# Antibody replacements on the surface of a DUF1330 protein

The binder covers a patch where a helical stretch lies beside several strands in a DUF1330 domain-containing protein from Betaproteobacteria. All structures and binding outcomes here come from computation, and none has been measured.

Target sequence: MSVKIIGLIRLKDPAAFETYRSQVGATVERYRGSIVARGAVDKTWWNELPCAPFEAYVELSFPSAEDADRWATSPEYQALVPVRTAAMDLMLFRVVG

Starting antibody Fv: VH: EVKLLESGPGLVQPSQTLSLTCTVSGFSLTQYDVSWVRQPPGKGLEWIAAIPFFGSTLYNSALKSRLSINRDTSKSQVFLKMNSLQTEDTAIYFCTRDDDGGGFDYWGPGTMVTVSS VL: DIQMTQSPPSLSASLGDKVTITCQASQDIKNVLAWYQQKPGKAPRQLIRYASKLELGTPSRFSGSGSGRDFSFSISNVASEDIASYYCLQNLKGSTFGAGTKLEIK

A model of the two together, with the target as the first chain:
Amino acid sequence: MSVKIIGLIRLKDPAAFETYRSQVGATVERYRGSIVARGAVDKTWWNELPCAPFEAYVELSFPSAEDADRWATSPEYQALVPVRTAAMDLMLFRVVG
Amino acid sequence: EVKLLESGPGLVQPSQTLSLTCTVSGFSLTQYDVSWVRQPPGKGLEWIAAIPFFGSTLYNSALKSRLSINRDTSKSQVFLKMNSLQTEDTAIYFCTRDDDGGGFDYWGPGTMVTVSS
Amino acid sequence: DIQMTQSPPSLSASLGDKVTITCQASQDIKNVLAWYQQKPGKAPRQLIRYASKLELGTPSRFSGSGSGRDFSFSISNVASEDIASYYCLQNLKGSTFGAGTKLEIK
Repeated sequence: MSVKIIGLIRLKDPAAFETYRSQVGATVERYRGSIVARGAVDKTWWNELPCAPFEAYVELSFPSAEDADRWATSPEYQALVPVRTAAMDLMLFRVVG
Repeated sequence: EVKLLESGPGLVQPSQTLSLTCTVSGFSLTQYDVSWVRQPPGKGLEWIAAIPFFGSTLYNSALKSRLSINRDTSKSQVFLKMNSLQTEDTAIYFCTRDDDGGGFDYWGPGTMVTVSS
Repeated sequence: DIQMTQSPPSLSASLGDKVTITCQASQDIKNVLAWYQQKPGKAPRQLIRYASKLELGTPSRFSGSGSGRDFSFSISNVASEDIASYYCLQNLKGSTFGAGTKLEIK
């Protein structure tokens, strides 16, 4: 069953974020996933979770939970964690539906 | 269908400010990055500025002190300003869509800017 | 800043030849490199992304290879419609074009 992964992004360094974005897509595709949507937050009506503000979101799709797990723990993706950490604060979670 | 279209003044005098507009259709500025690239006559391509989907600004370091990029996402427009124009700034100016580091996949036809007394 | 050294600046080839253009980056850019074709008076057209992946509509006689700092672009079986200038682009850290290579036939 396909799964979705949601990322909520608070930006720290726009240039590092572009460097991260230039590389992350290939890691997702390597593990049979795709980046299916992204967007900038333009308006927040309510924030009733004790959640820091975020500025952008991304949505990934994988054919299975196993594929998503392999991607998240993969050497290819993990190599990007230093630039990811410089670029943003990220909450990344998997949703089943 | 994805399209980008540049508009600008054509002829400008030295020391003045260039204002260019890129109007896009077929995609949202909140989902894709837009870059400006220029090409002096008979010369190569030079990237000058970008505005990523999240609205931050990125500039070519050699030109940064003279550049400003903005957008109006509701009108699907990206704006470029360049101060203190010189004759060396004469070029065709293109706006283009950036596909997450994969490259600039869609381009406008470009607008010629001539900086001359 | 990352510099891109593209060579040669010009090439002359006969129809049916294979030609090769190179780009060298001043630092490691992984595989984040694209190749462009530009015909006179036209906007550039992207041919290749990520060093070797053909864009939709790019004829299979075009190819790219390389990683790190050294990259190659080749046209096999050169045709008259290939008369153009060709540019590499690094897109890992900012964006930097190579200086370009002008291909002429004959």

HC and LC mark the binder's heavy and light chains, each numbered sequentially rather than by an antibody convention. The target's helical side offers P14, A15, F17, E18, T19, R21, S22, Q23, G25, A26 and E29, and its strands offer L11, I35, R38, G39, A40 and A56. Each step is compared with the parent, the best design up to that point.

## Step 1: HC F54Y

How would HC F54Y change the predicted interaction with the target?

Result: It would strengthen it. In CDR-H2, HC F54 rests against target L11, P14, F17 and E18. Tyrosine keeps the contacts with L11, F17 and E18 and adds hydrogen bonds to E18 and the P14 backbone. A ring with a hydroxyl plausibly suits this partly oily, partly polar spot, though the new bonds are not proven to cause the gain. This design becomes the parent.

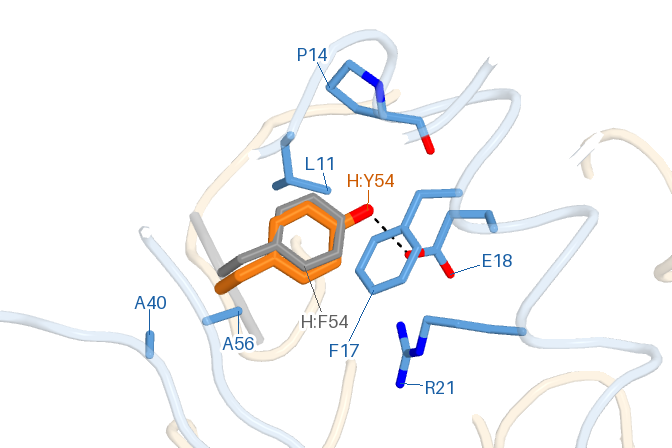
HC F54Y near target L11, P14, F17 and E18, with the old side chain gray, the new one orange and target residues blue. Throughout, dashed lines are the polar contacts of just the one model drawn; the description keeps to bonds found in a majority of the models.

## Step 2: HC Y54F and LC K93R

Is predicted binding preserved, improved or reduced following HC Y54F with LC K93R?

Result: Reduced. Back as phenylalanine, HC 54 touches target L11 and F17 but loses its hold on P14 and E18. In CDR-L3, LC 93 only grazes target T19 as either lysine or arginine. The drop agrees with step 1, although the two replacements are not separated here. The parent stays.

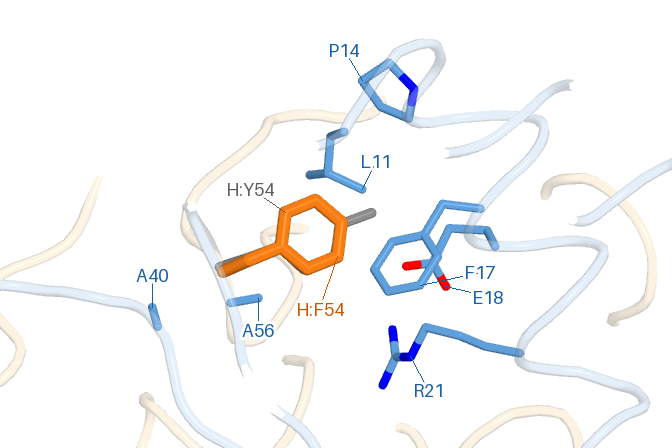
HC Y54F beside target L11, P14, F17 and E18.

## Step 3: HC F53L/G101N

Is HC F53L/G101N good or bad for predicted binding?

Result: Bad, by a large margin. In the parent, HC F53 of CDR-H2 lies against target R21, R38, G39 and A56, while HC G101 of CDR-H3 just brushes target S22. The variant cannot be placed reliably on the target, so its contacts cannot be read and neither replacement can be singled out. Both are dropped.

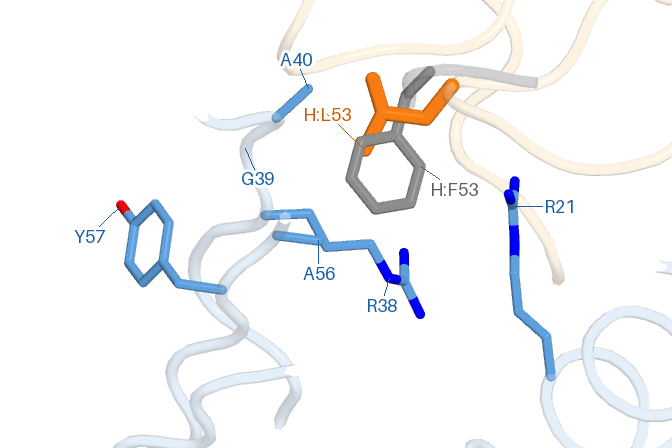
HC F53L with target R21, R38, G39 and A56.

## Step 4: HC F53L

What is the predicted binding consequence of HC F53L alone?

Result: Greatly reduced binding. Leucine keeps only target R38 from the ring's former partners. The surroundings also shift: HC Y54 reaches target A40 and A56 but loses its hydrogen bond to target E18, and HC D99 gains a salt bridge with target R38. A flat aromatic ring probably fills the space between the arginines and the small strand residues in a way that branched leucine cannot. HC F53 stays.

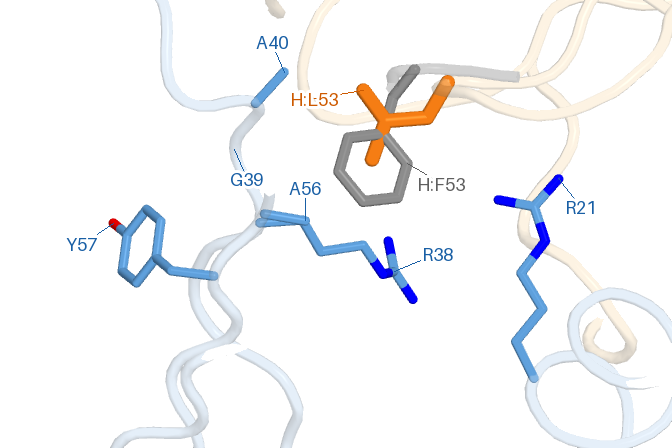
HC F53L, made alone, among target R21, R38, G39 and A56.

## Step 5: HC D99N

How would HC D99N alter the modelled interaction?

Result: It likely wouldn't change it. HC D99, in CDR-H3, has no lasting contact with the target, and neutral asparagine only skims target R38. Elsewhere, HC F53 gains target A40 and LC Y50 gains target E29, while LC L92 slips off target T19. The negative charge appears dispensable, but the parent is kept.

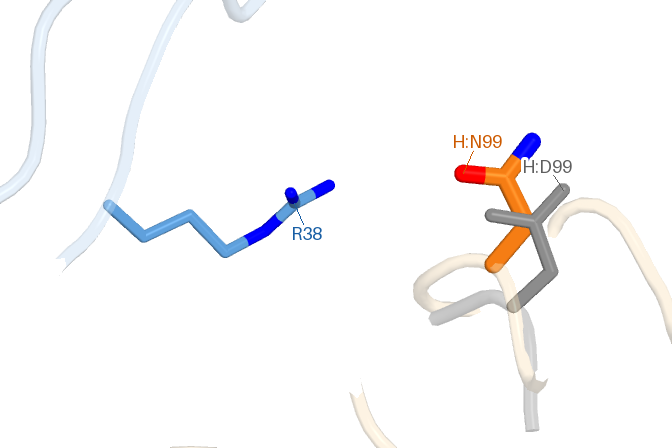
HC D99N near target R38.

## Step 6: HC L58F

Does HC L58F preserve, improve or reduce predicted binding?

Result: It improves it. Leucine and phenylalanine at this CDR-H2 position both lie against target P14, A15 and E18. Elsewhere, HC F53 gains contact with target A40, and HC D100 with target R38. A broader ring may cover the proline and alanine better, though the unchanged partners leave that uncertain. HC L58F joins the parent.

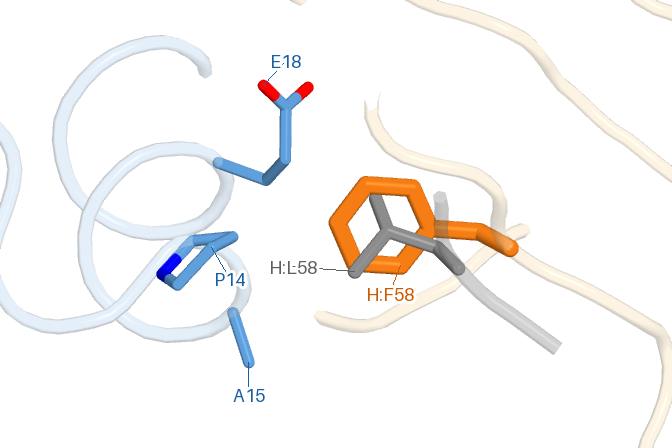
HC L58F against target P14, A15 and E18.

## Step 7: HC D99N/G102K

Good or bad for modelled binding: HC D99N/G102K?

Result: Good. HC 99 goes from a marginal touch on target R38 to a hydrogen bond with it. HC G102, also in CDR-H3, has no stable partner, whereas lysine forms a salt bridge with target E29. LC Y50 gains a hydrogen bond to the target A26 backbone, and the LC L92 backbone gains one to target T19.

Since HC D99N alone made no clear difference on an earlier parent, the new charge pair is a tempting explanation. However, HC G102K is never tested alone, so the credit belongs to the pair. Both enter the parent.

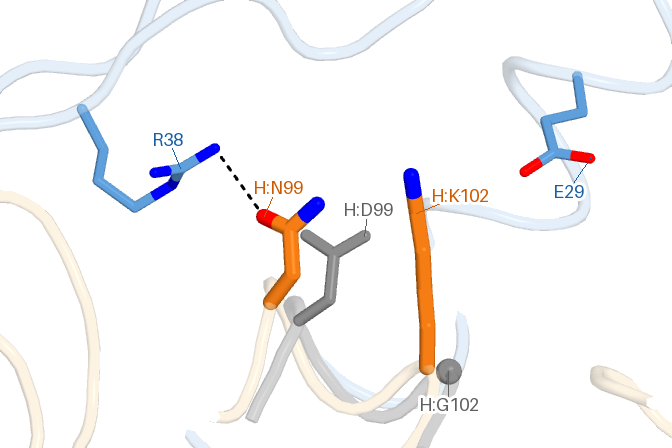
HC D99N/G102K with target R38 and E29.

## Step 8: HC S56R

What does HC S56R mean for predicted binding?

Result: Essentially unaltered binding. HC S56, in CDR-H2, hardly reaches target P14. The longer arginine lies against that proline but forms no salt bridge, and the extra contact seems to add little. It is not carried forward.

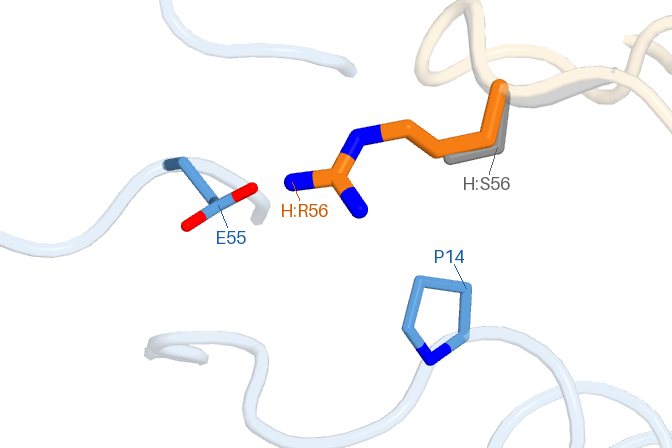
HC S56R with target P14 and E55.

## Step 9: HC P52E and LC L92N

How would HC P52E with LC L92N affect the predicted interaction?

Result: It would weaken it greatly. HC P52, in CDR-H2, rests on target E18. Glutamate there forms a salt bridge with target R21 but brings its negative charge close to E18. HC Y54 loses its contacts with target E18, and HC N99 its bond to target R38.

In CDR-L3, LC L92 touches target T19 and Q23, with a backbone hydrogen bond to T19. Asparagine gives up T19 and hydrogen bonds to target S22 and Q23. Charge repulsion, loss of proline's rigidity or the shifted light-chain contacts could each contribute. Neither replacement is kept.

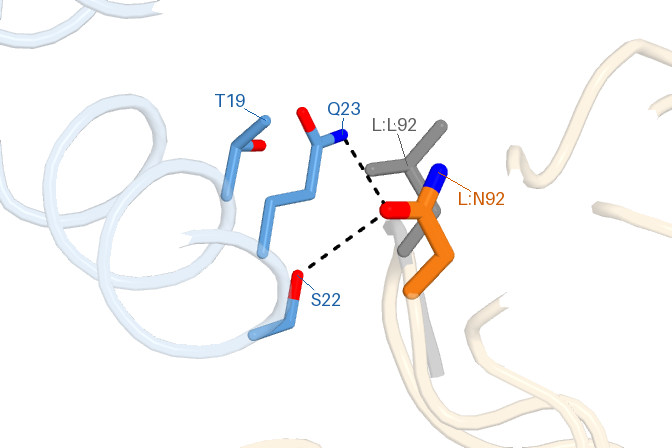
LC L92N beside target T19, S22 and Q23.

## Step 10: HC P52K/F58W

Is modelled binding preserved, improved or reduced after HC P52K/F58W?

Result: Preserved. Lysine at HC 52 keeps proline's contact with target E18 and adds a salt bridge to it, but sits near the positive target R21. Tryptophan at HC 58 covers target P14, A15 and E18, as phenylalanine does. LC L92 loses target T19.

With opposite target charges side by side, attraction to one may be offset by repulsion from the other. Proline itself appears not to be essential, though the two replacements could mask each other's effects. The parent stands.

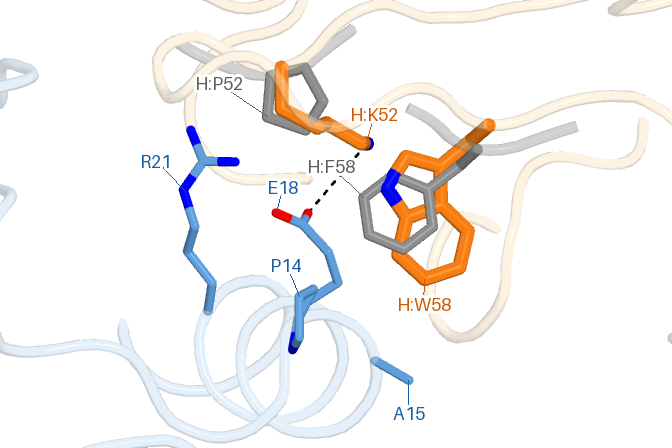
HC P52K/F58W with target P14, A15, E18 and R21.

## Step 11: HC D33N

Is HC D33N expected to be good or bad for binding?

Result: Neither good nor bad. HC D33, in CDR-H1, forms a salt bridge with target R21 while lying close to the like charge of target E18. Asparagine hydrogen bonds to both, plausibly giving up an attraction and a repulsion of similar worth. HC N99 also loses its bond to target R38. The parent keeps aspartate.

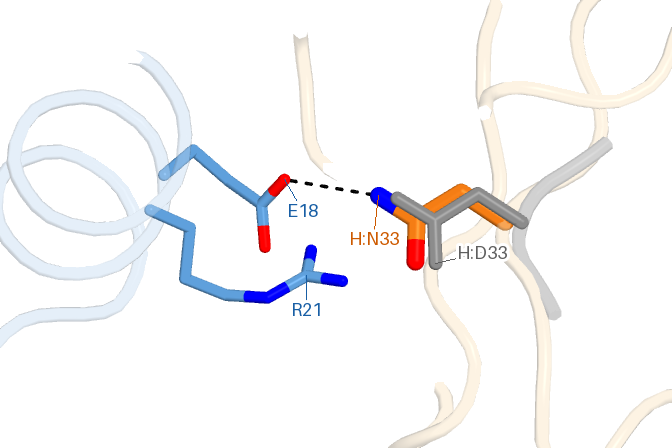
HC D33N near target E18 and R21.

## Step 12: LC K93T

What is the computed effect of LC K93T on binding?

Result: Binding is about the same. Lysine and threonine both make only glancing contact with target T19. Neighbouring LC L92 loses its hydrogen bond and side-by-side contact with T19 at no clear cost, suggesting that this edge is forgiving. The parent is unchanged.

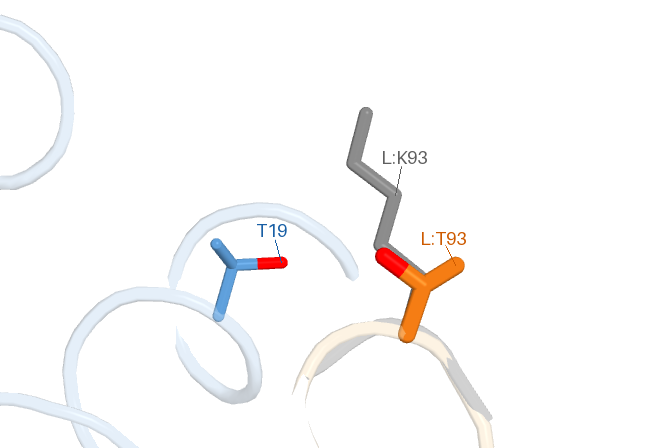
LC K93T near target T19.

## Step 13: LC R49L

How would LC R49L change the modelled interaction?

Result: It likely wouldn't change it. The framework residue LC R49 forms a salt bridge with target E29, and leucine makes no lasting contact. LC K53 takes up a bridge to E29, which may compensate. The bond from HC N99 to target R38 is again lost. The replacement is set aside.

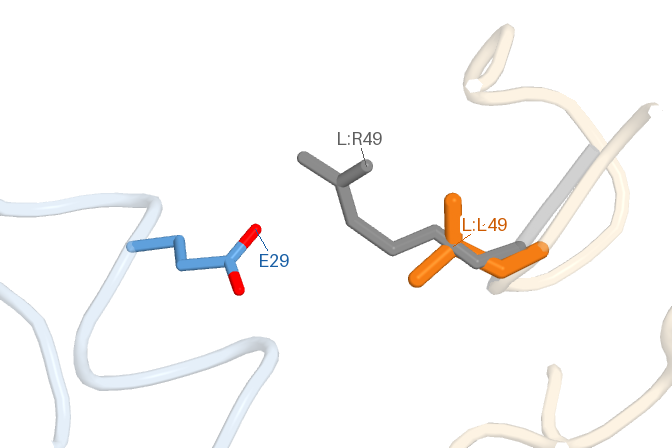
LC R49L near target E29.

## Step 14: LC K53Q

Is predicted binding preserved, improved or reduced with LC K53Q?

Result: Preserved. In the parent, LC K53 of CDR-L2 scarcely meets target E29, and glutamine has no regular partner. This lysine is probably spare, since HC K102 and LC R49 already pair with E29 in the parent. HC N99 loses its bond to target R38 here too, without a clear penalty. The parent stays.

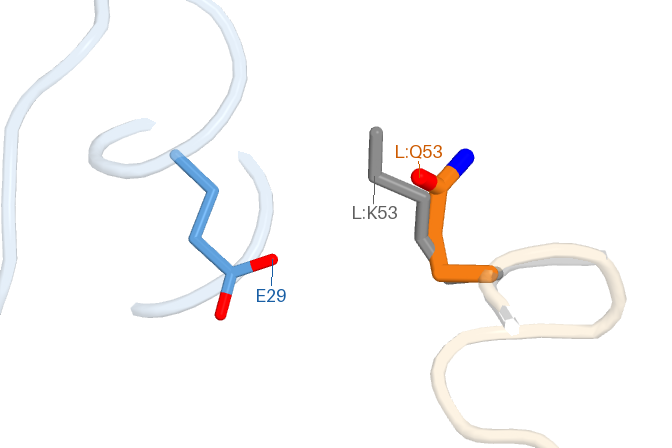
LC K53Q near target E29.

## Step 15: HC F53S

Good or bad for predicted binding: HC F53S?

Result: Bad. HC F53 now nestles among target F17, R21, R38, G39, A40 and A56, whereas serine only brushes the arginines. HC Y54 gains target R21 but loses target L11 and E18, and new contacts from HC Q31 to target R38 do not make up the loss. As with leucine, removing the ring seems both to leave space unfilled and to unsettle its neighbour. Phenylalanine is retained.

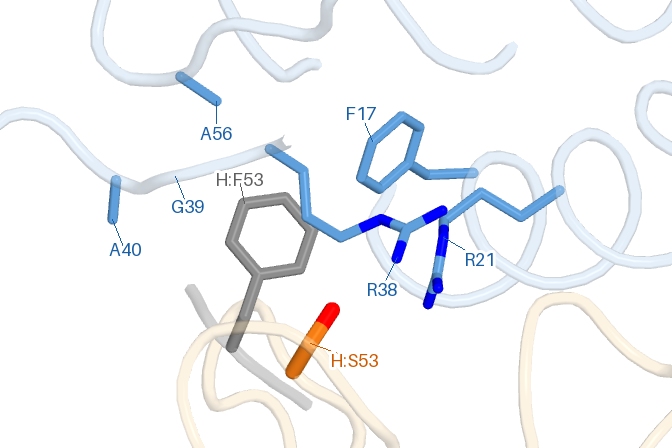
HC F53S among target F17, R21, R38, G39, A40 and A56.

## Step 16: HC Y54V

What follows for predicted binding from HC Y54V?

Result: Largely unaltered binding. Valine keeps tyrosine's contacts with target L11 and F17 but loses those with P14 and E18, hydrogen bonds included. Those bonds are therefore not required in this parent, and nonpolar contact with L11 and F17 may suffice. The contacts do not explain why valine matches tyrosine here when phenylalanine trails it in an earlier background. The parent keeps tyrosine.

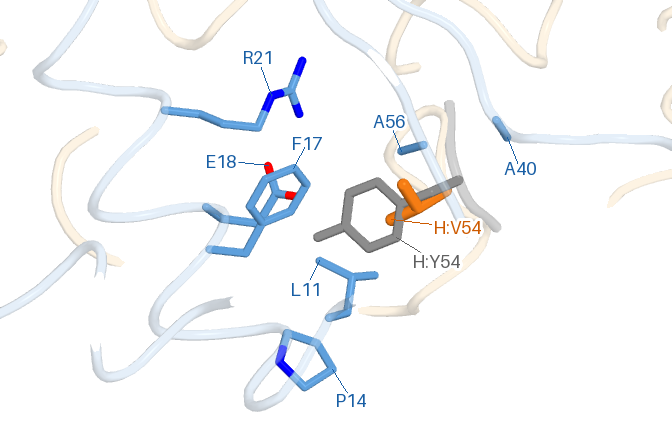
HC Y54V beside target L11, P14, F17 and E18.

## Step 17: LC N31L

How would LC N31L affect the computed interaction?

Result: It likely wouldn't change it. LC N31, in CDR-L1, lightly touches target A26, and leucine finds no consistent partner. A nonpolar side chain presumably gains nothing where it has no surface to cover. The parent is retained.

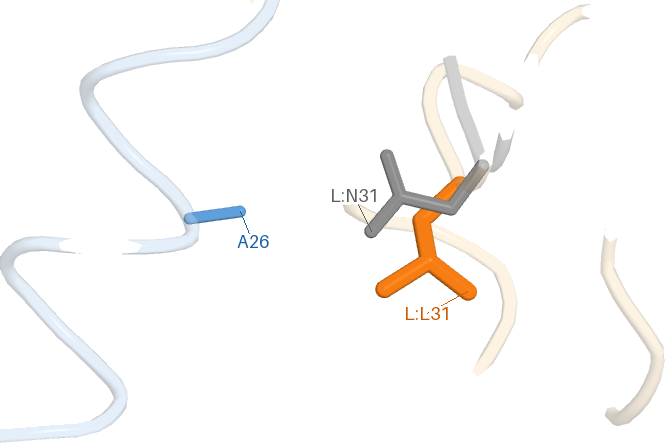
LC N31L near target A26.

## The resulting design

The best design is the parent from step 7, carrying HC F54Y/L58F/D99N/G102K. It is predicted to bind far better than the starting antibody, and its interface is modelled with confidence.

Final sequence: VH: EVKLLESGPGLVQPSQTLSLTCTVSGFSLTQYDVSWVRQPPGKGLEWIAAIPFYGSTFYNSALKSRLSINRDTSKSQVFLKMNSLQTEDTAIYFCTRDNDGKGFDYWGPGTMVTVSS VL: DIQMTQSPPSLSASLGDKVTITCQASQDIKNVLAWYQQKPGKAPRQLIRYASKLELGTPSRFSGSGSGRDFSFSISNVASEDIASYYCLQNLKGSTFGAGTKLEIK

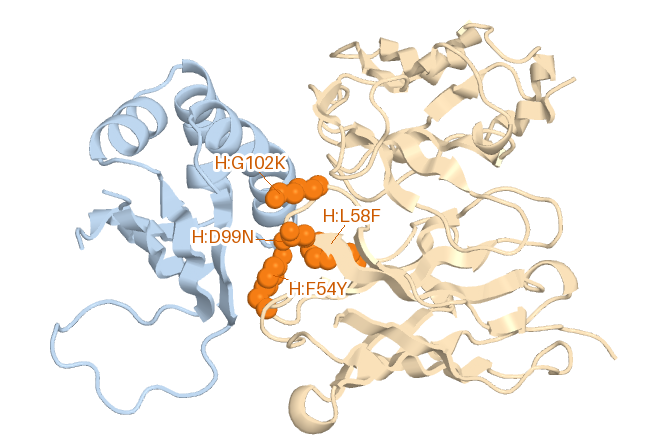
The whole final complex, with the target pale blue, the binder pale orange and side chains that differ from the start as orange spheres.

## What this target wants from a binder

Above all, the predictions favor phenylalanine at HC 53, seated among target F17, R21, R38, G39, A40 and A56. Beside it, HC 54 should cover target L11 and F17, with tyrosine preferred to phenylalanine and valine tolerated in the later parent. Over target P14 and A15, HC 58 does better with phenylalanine than leucine, and tryptophan appears acceptable alongside HC P52K.

Around this core, the predictions favor HC N99 and HC K102 together, facing target R38 and E29. The modelled interface also retains HC D100 bridging target R21 and R38, the HC T30 backbone bonded to target A40, and LC Y50 along target G25, A26 and E29, though none of these is replaced to test its worth.

The changes to avoid are leucine or serine at HC 53 and the combination of HC P52E with LC L92N. Adjusting charge near the adjacent target E18 and R21 brings no predicted gain, nor do the single replacements tried at HC 56 and LC 31, 49, 53 and 93.